Researcher: The target is a response regulator receiver domain-containing protein from Chitinophagaceae: MNNHLKLLAVGYDPAIMQVVERLLNSHTGWHGVIALTREEGLEKLLNENYDALLLCVGVSADDEEAFHRVVNNHHLSTIIIRHYGGGSGLLENELRAALDHQQ

The starting binder is a nanobody: QVQLQESGGGLVQPGGSLRLSCAASGFTIRNKVMYWVRQAPEKGLEWVSTINVKRDRTYYADSVKGRFTVSRDNAKNTLYLQMNSLKPEDAAQYYCAKLGFIGGGVRYAYRGQGTQVTVSS

The two are predicted to dock like this:
């Protein structure tokens, strides 16, 4: 049972990311933080260990590759989850599936 | 204030061993990925080892695999590097480090003053 999870979400639309932040903090034991720029996302990712990084609206393929390079090249344990939309229920299911493989 | 302080360096003969320590203050190492890097005279920083948060997984540069072991003691907030079978090419200033994002890039932004390792017969 995953009782305490640190979650970072990066996305470039502030209104959408307000919703994402609320969803990431809607479950007991989940602690969600958002970042509204690539640079803010990288800063937060390196300052703290996050269990998952969600790449949301506006994050380009080049930015996604940059996050993967940082995680892989610097041996971070963060799982990167790419989400292009599909509503809050899909987002929650993707997070739960990815985090259940974190052992 | 974030601080890292390396110690344990010294002069050792080829084939000898040293254990380096890195005491952290101003943050806890428990949930941080920590690094050992080294710098020989007139060279850039060379990555040596990483210890990850998950199950304390460890990673090593090819040049030190099988000879060096990184570990941490979360209760003492201290990182260690056990160096065995030391070679002359291991002589360097050794730093423990944490990454940061500064000036638009990923850097070893937090490191101490280092501790000198000298290997000579």
């Amino acid at each position: 049972m995953n009782n305490h999870l640190k979650l970072l979400a990066v996305g470039y639309d502030p209104a959408i990311m307000q919703v994402v932040e609320r969803l990431l903090n809607s479950h007991t034991g989940w602690h969600g933080v958002i970042a509204l720029t690539r640079e803010e996302g990288l800063e937060k990712l390196l300052n703290e260990n996050y269990d998952a990084l969600l790449l949301c609206v506006g994050v380009s393929a080049d930015d996604e590759e940059a996050f993967h390079r940082v995680v892989n090249n610097h041996h971070l344990s963060t799982i990167i989850i790419r989400h292009y939309g599909g509503g809050s229920g899909l987002l929650e299911n993707e997070l739960r599936a990815a985090l259940d493989h974190q052992q | 204030q974030v601080q890292l302080q390396e110690s344990g360096g010294g002069l050792v003969q080829p084939g000898g061993s040293l254990r380096l320590s890195c005491a952290a203050s101003g943050f806890t190492i428990r949930n941080k990925v920590m690094y050992w890097v080294r710098q020989a005279p007139e060279k850039g920083l060379e990555w040596v080892s990483t210890i990850n948060v998950k199950r304390d997984r460890t990673y090593y540069a090819d040049s030190v695999k099988g000879r060096f072991t990184v570990s941490r003691d979360n209760a003492k907030n201290t990182l260690y590097l056990q160096m065995n079978s030391l070679k002359p090419e291991d002589a360097a200033q050794y730093y423990c480090a944490k990454l940061g994002f500064i000036g638009g890039g990923v850097r070893y932004a937090y490191r101490g003053q280092g501790t000198q390792v000298t290997v000579s017969s």

How does it sit?

Modeller: All structures and binding effects here are computed, not measured. Numbering is sequential along each chain, with no antibody scheme. In CDR3, Leu99, Phe101 and Val106 cover a helical patch that includes target Leu42, Leu46 and His74. CDR2 and framework Trp47 gather around the target loop at His75. In CDR1, Lys32 forms a salt bridge with target Glu48, Val33 rests on target Leu76, and Tyr35 hydrogen-bonds to the backbone of target His74.

Researcher: What does Val53Gly do in CDR2?

Modeller: It outperforms the start in silico and becomes the incumbent, the design to beat. Valine lies against target Asn49, which glycine only grazes. However, binder Val33 now reaches Asn49, and binder Lys98 gains a hydrogen bond to the backbone of target Asn47. Removing the side chain may let the surrounding loops settle closer.

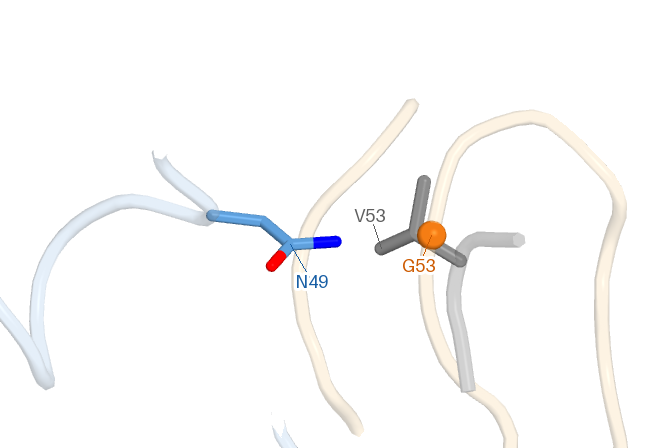
Val53Gly beside target Asn49, with the old side chain gray, the new one orange and target residues blue. Throughout, dashed lines are the polar contacts of just the one model drawn; a bond that most other predictions lack is treated as absent in the text.

Researcher: And Lys54Arg in CDR2 with Gly105Glu in CDR3?

Modeller: The predicted effect is positive, and both carry forward. Lys54 only brushes target His4 and Asp51, whereas arginine, with its broad charged tip, forms a salt bridge with Asp51. Position 105 has no lasting contact either way. The binder loses its Lys32 salt bridge and the new Val33 and Lys98 contacts. Arginine offers a plausible explanation, but neither mutation is tested alone.

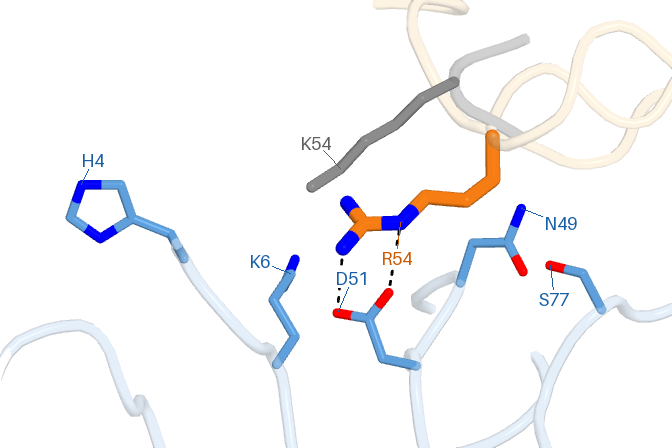
Lys54Arg with target His4, Lys6, Asn49, Asp51 and Ser77.

Researcher: How about Asn31Phe in CDR1 with Leu99Val in CDR3?

Modeller: That candidate underperforms badly in silico, so the incumbent stays. Beforehand, the Asn31 backbone hydrogen-bonds to target Asn49, and binder Leu99 touches target Leu46 and His74. The candidate cannot be placed reliably, and this pair alone cannot show which mutation is responsible.

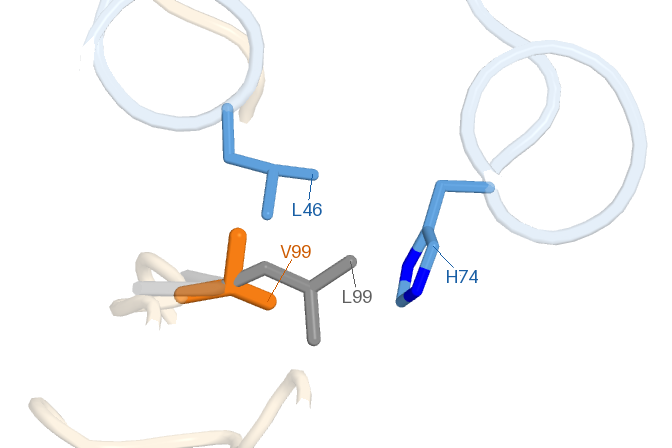
Leu99Val with target Leu46 and His74.

Researcher: What happens with Tyr59Asp in CDR2?

Modeller: It outperforms the incumbent in silico and is kept. Tyrosine simply leans on target His75, while aspartate keeps that contact and adds a hydrogen bond, a natural pairing of carboxylate and histidine. Elsewhere, binder Lys32 regains target Glu48, Val33 regains target Asn49, and Asn31 now bonds to Asn49 backbone to backbone. Binder Thr50 loses its hydrogen bond to His75, and binder Leu99 leaves target Leu46, so the benefit may reflect a wider adjustment.

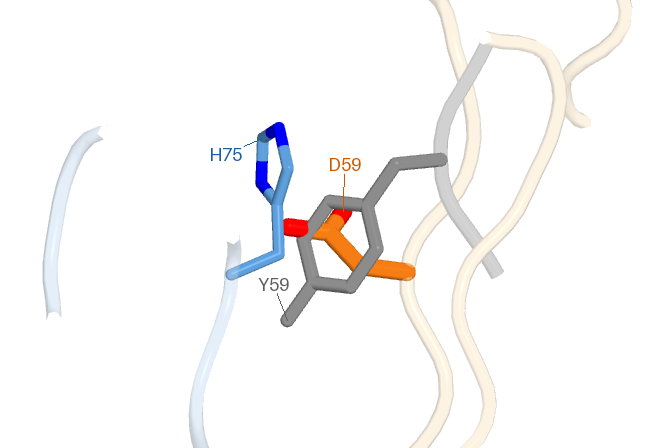
Tyr59Asp beside target His75.

Researcher: And Leu99Val by itself, on this new incumbent?

Modeller: The predicted effect is strongly negative. Leucine rests against target His74, and with valine no dependable binding arrangement emerges. The shorter, beta-branched side chain may fail to reach. This mutation could therefore be enough to explain the result of its pairing with Asn31Phe.

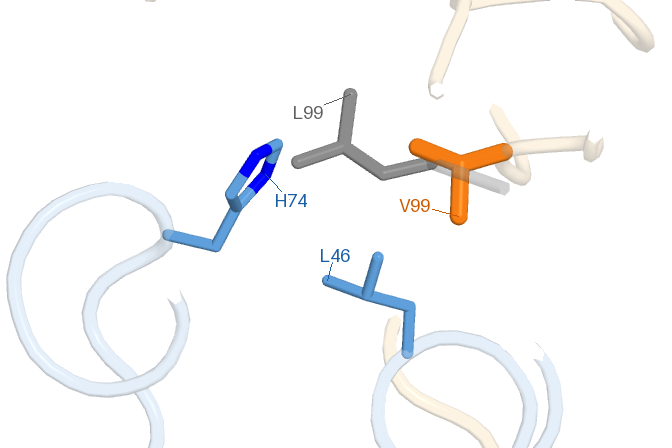
Leu99Val near target Leu46 and His74.

Researcher: What about Asn52Ser in CDR2?

Modeller: It underperforms by a wide margin in silico. Asn52 nestles against target Asn49, Leu76 and Ser77, hydrogen-bonding to Asn49, Ser77 and the backbone of His75 and Ser77. With serine, the binder's placement is uncertain. A short hydroxyl probably cannot replace an amide that donates and accepts bonds across this network.

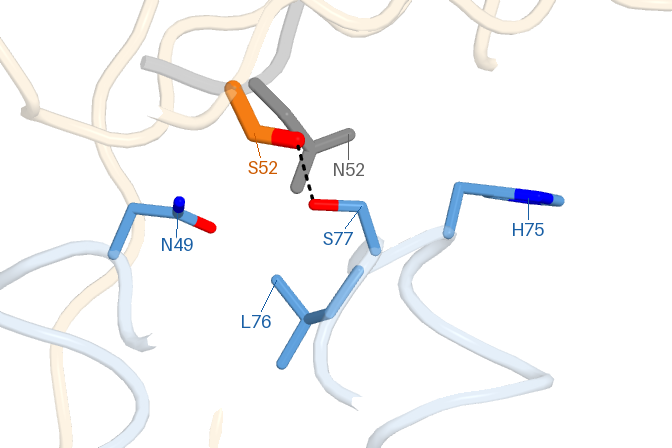
Asn52Ser among target Asn49, His75, Leu76 and Ser77.

Researcher: How does Arg55Leu fare in the same loop?

Modeller: Its predicted effect is large and negative. The incumbent's Arg55 forms a salt bridge with target Asp51, while uncharged leucine finds no stable partner. Binder Gly53 and Arg54 also lose their backbone hydrogen bonds to target Asn49, and Arg54 stops packing there. The charge pair may hold this stretch of CDR2 in place.

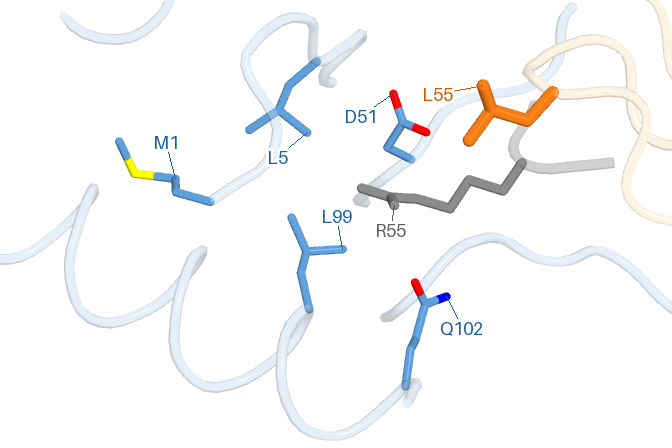
Arg55Leu with target Met1, Leu5, Asp51, Leu99 and Gln102.

Researcher: And Asn52Ala?

Modeller: In silico it underperforms severely, with no trustworthy pose. A methyl group cannot make asparagine's hydrogen bonds to target Asn49, His75 and Ser77, which supports the idea that the amide matters.

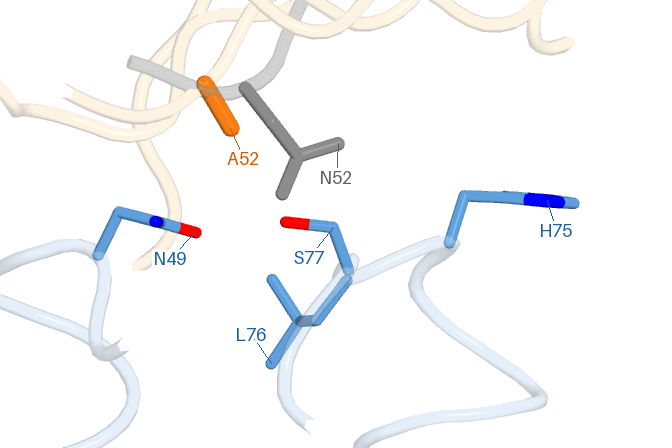
Asn52Ala among target Asn49, His75, Leu76 and Ser77.

Researcher: What does Leu99Tyr do?

Modeller: The predicted effect is sharply negative. Where leucine fits against target His74, tyrosine yields no convincing complex. Its ring may be too bulky or its hydroxyl unwelcome. Since smaller valine also fares poorly, the site seems to select for leucine's shape.

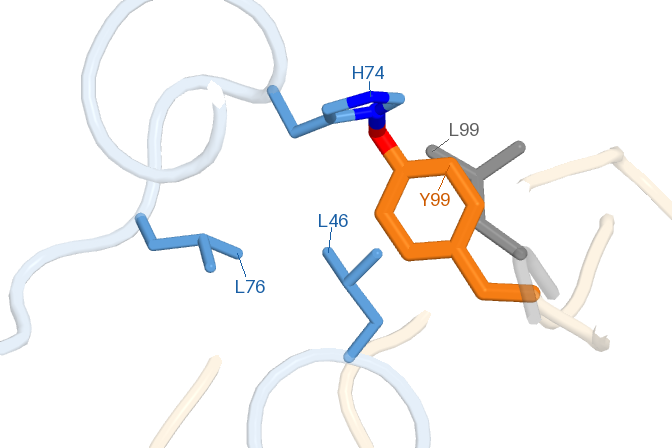
Leu99Tyr with target Leu46, His74 and Leu76.

Researcher: What about its CDR3 neighbour, with Lys98His?

Modeller: This candidate greatly underperforms the incumbent in silico. Lys98 lies along target Asn47, hydrogen-bonding to it and to the backbone of target Leu46. Histidine leaves the docking unresolved. Being shorter and mostly neutral, it probably cannot put a donor where lysine does.

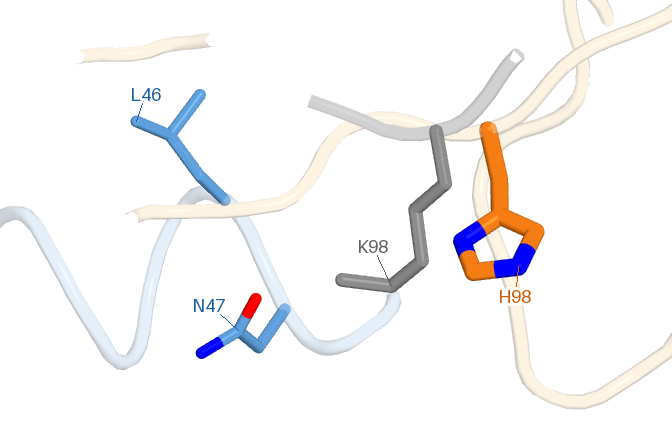
Lys98His beside target Leu46 and Asn47.

Researcher: And Phe101Val, further along CDR3?

Modeller: The predicted effect is negative, though less drastic. Phenylalanine spans Glu39, Leu42 and Glu43 on a target helix, and valine keeps only Leu42 and Glu43. Binder Leu99 regains target Leu46, but Lys98 loses its bond to that residue's backbone. A small hydrophobic group seems to do only part of the ring's job.

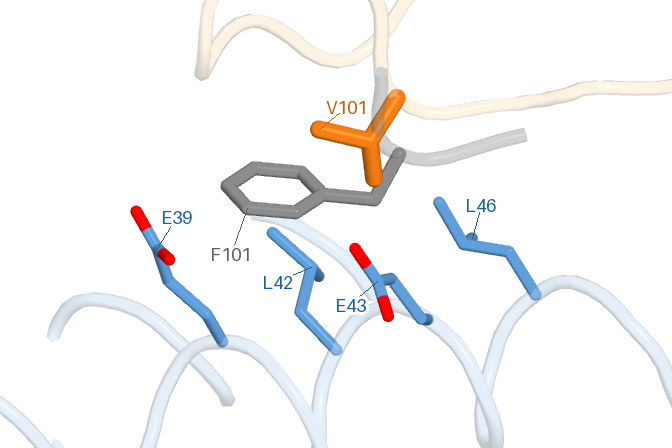
Phe101Val with target Glu39, Leu42, Glu43 and Leu46.

Researcher: How do Phe101Lys and Val106Asn do together?

Modeller: They underperform heavily in silico. Phe101 covers that helix and Val106 touches target Leu46 and His74, but the candidate has no clear seat on the target. Polar replacements probably suit the leucines poorly, despite the nearby glutamates. The effects of the two mutations cannot be separated.

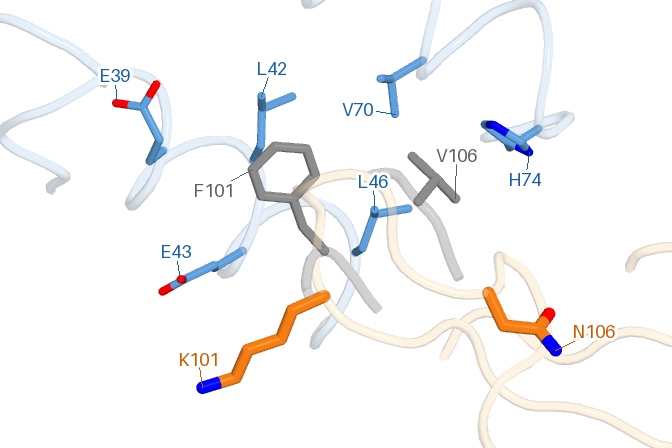
Phe101Lys and Val106Asn, laid onto the incumbent's pose, with target Glu39, Leu42, Glu43, Leu46, Val70 and His74.

Researcher: What happens with Val33Leu in CDR1?

Modeller: The predicted effect is strongly negative. Valine tucks against target Asn49 and Leu76, whereas leucine gives no reliable fit. Both are hydrophobic, so the likely problem is extra length or different branching in a tight space.

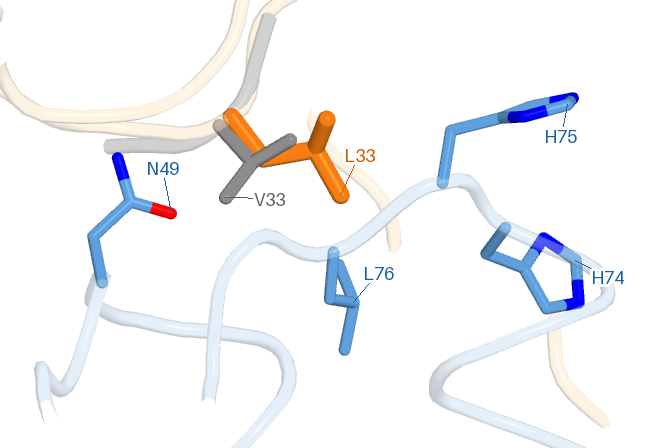
Val33Leu among target Asn49, His74, His75 and Leu76.

Researcher: And Lys32Asn in CDR1 with Asn52Tyr in CDR2?

Modeller: In silico, the pair underperforms by a long way, and its orientation is uncertain. Neutral asparagine cannot keep lysine's salt bridge with target Glu48, and tyrosine may crowd the network around target Asn49 and Ser77. Either or both could be responsible.

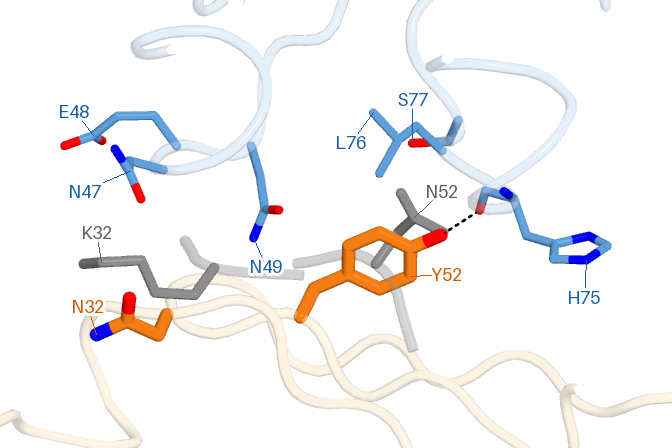
Asn52Tyr and Lys32Asn with target Asn47, Glu48, Asn49, His75, Leu76 and Ser77.

Researcher: How does Lys98Trp compare?

Modeller: It has a large negative predicted effect. No credible pose replaces the one in which lysine bonds to target Leu46 and Asn47. As with histidine, a rigid ring seems a poor substitute for a flexible chain ending in an amine.

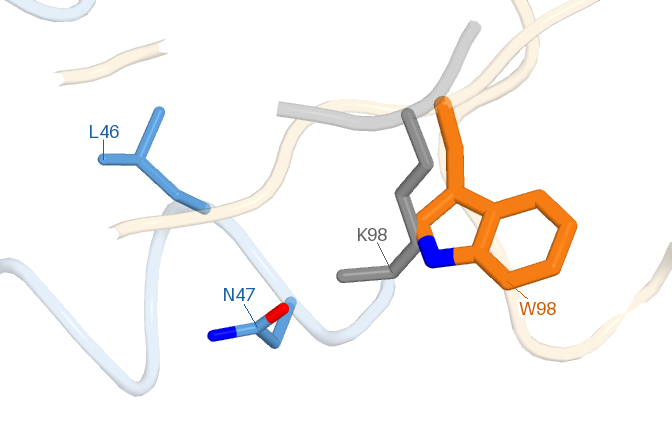
Lys98Trp beside target Leu46 and Asn47.

Researcher: What about Thr50Gln in CDR2?

Modeller: It underperforms in silico. Glutamine keeps threonine's packing against target His75 and adds hydrogen bonds to the backbone of target His74 and His75, while binder Asn52 loses its bond to target Asn49. The contacts do not clearly explain the result, though disturbing Asn52 may outweigh the gains.

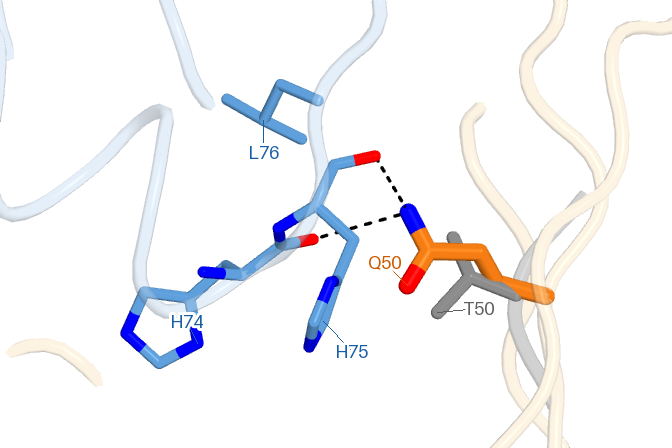
Thr50Gln with target His74, His75 and Leu76.

Researcher: And Tyr35Asp in CDR1?

Modeller: The predicted effect is steeply negative. Tyrosine hydrogen-bonds to the backbone of target His74, and with aspartate the complex is poorly defined. Aspartate is probably too short for that bond and may bury an unpaired charge.

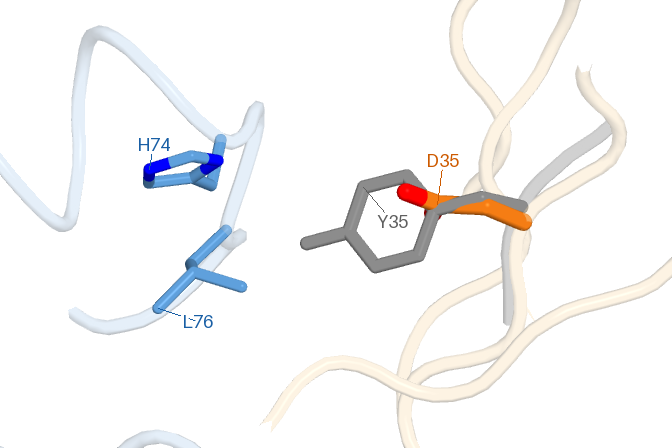
Tyr35Asp near target His74 and Leu76.

Researcher: Which design is best overall?

Modeller: The incumbent carrying Val53Gly, Lys54Arg, Tyr59Asp and Gly105Glu. It far outperforms the start in silico, although confidence in its predicted interface is moderate.

Its sequence is: QVQLQESGGGLVQPGGSLRLSCAASGFTIRNKVMYWVRQAPEKGLEWVSTINGRRDRTDYADSVKGRFTVSRDNAKNTLYLQMNSLKPEDAAQYYCAKLGFIGGEVRYAYRGQGTQVTVSS

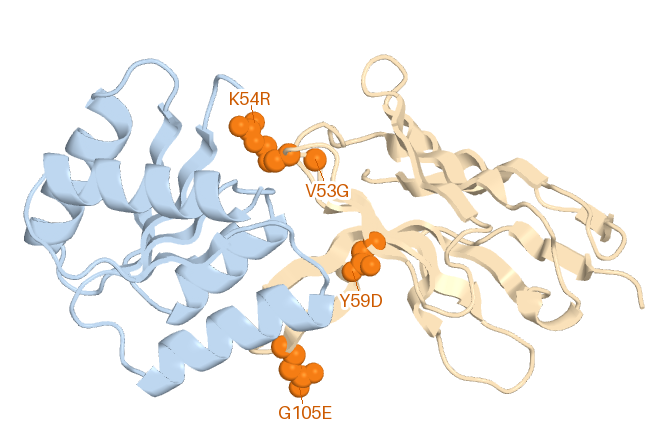
The whole final complex, with the target pale blue, the binder pale orange and side chains that differ from the start as orange spheres.

Researcher: What does this target want from a binder?

Modeller: Against the target's loops, the predictions favor a polar CDR2: an amide at Asn52 linking target Asn49, His75 and Ser77, glycine at 53, and Asp59 bonding to His75. They favor positive charge facing target Asp51, from Arg55 and possibly Arg54, whose contribution is not separated from that of Glu105. In CDR1, they prefer compact Val33 and the long reach of Tyr35.

Against the helices, they favor flexible Lys98 at target Asn47, leucine's shape at binder position 99 and a broad hydrophobic ring at 101. Binder Lys32 and Val106 look suited to their partners, but are changed only alongside other mutations.

The predictions argue against resizing binder residues 33, 52 and 99, putting rings at 98, making position 55 hydrophobic, placing aspartate at 35, or turning the hydrophobic face of CDR3 polar. They also prefer threonine to glutamine at 50, where added hydrogen bonds do not improve predicted binding.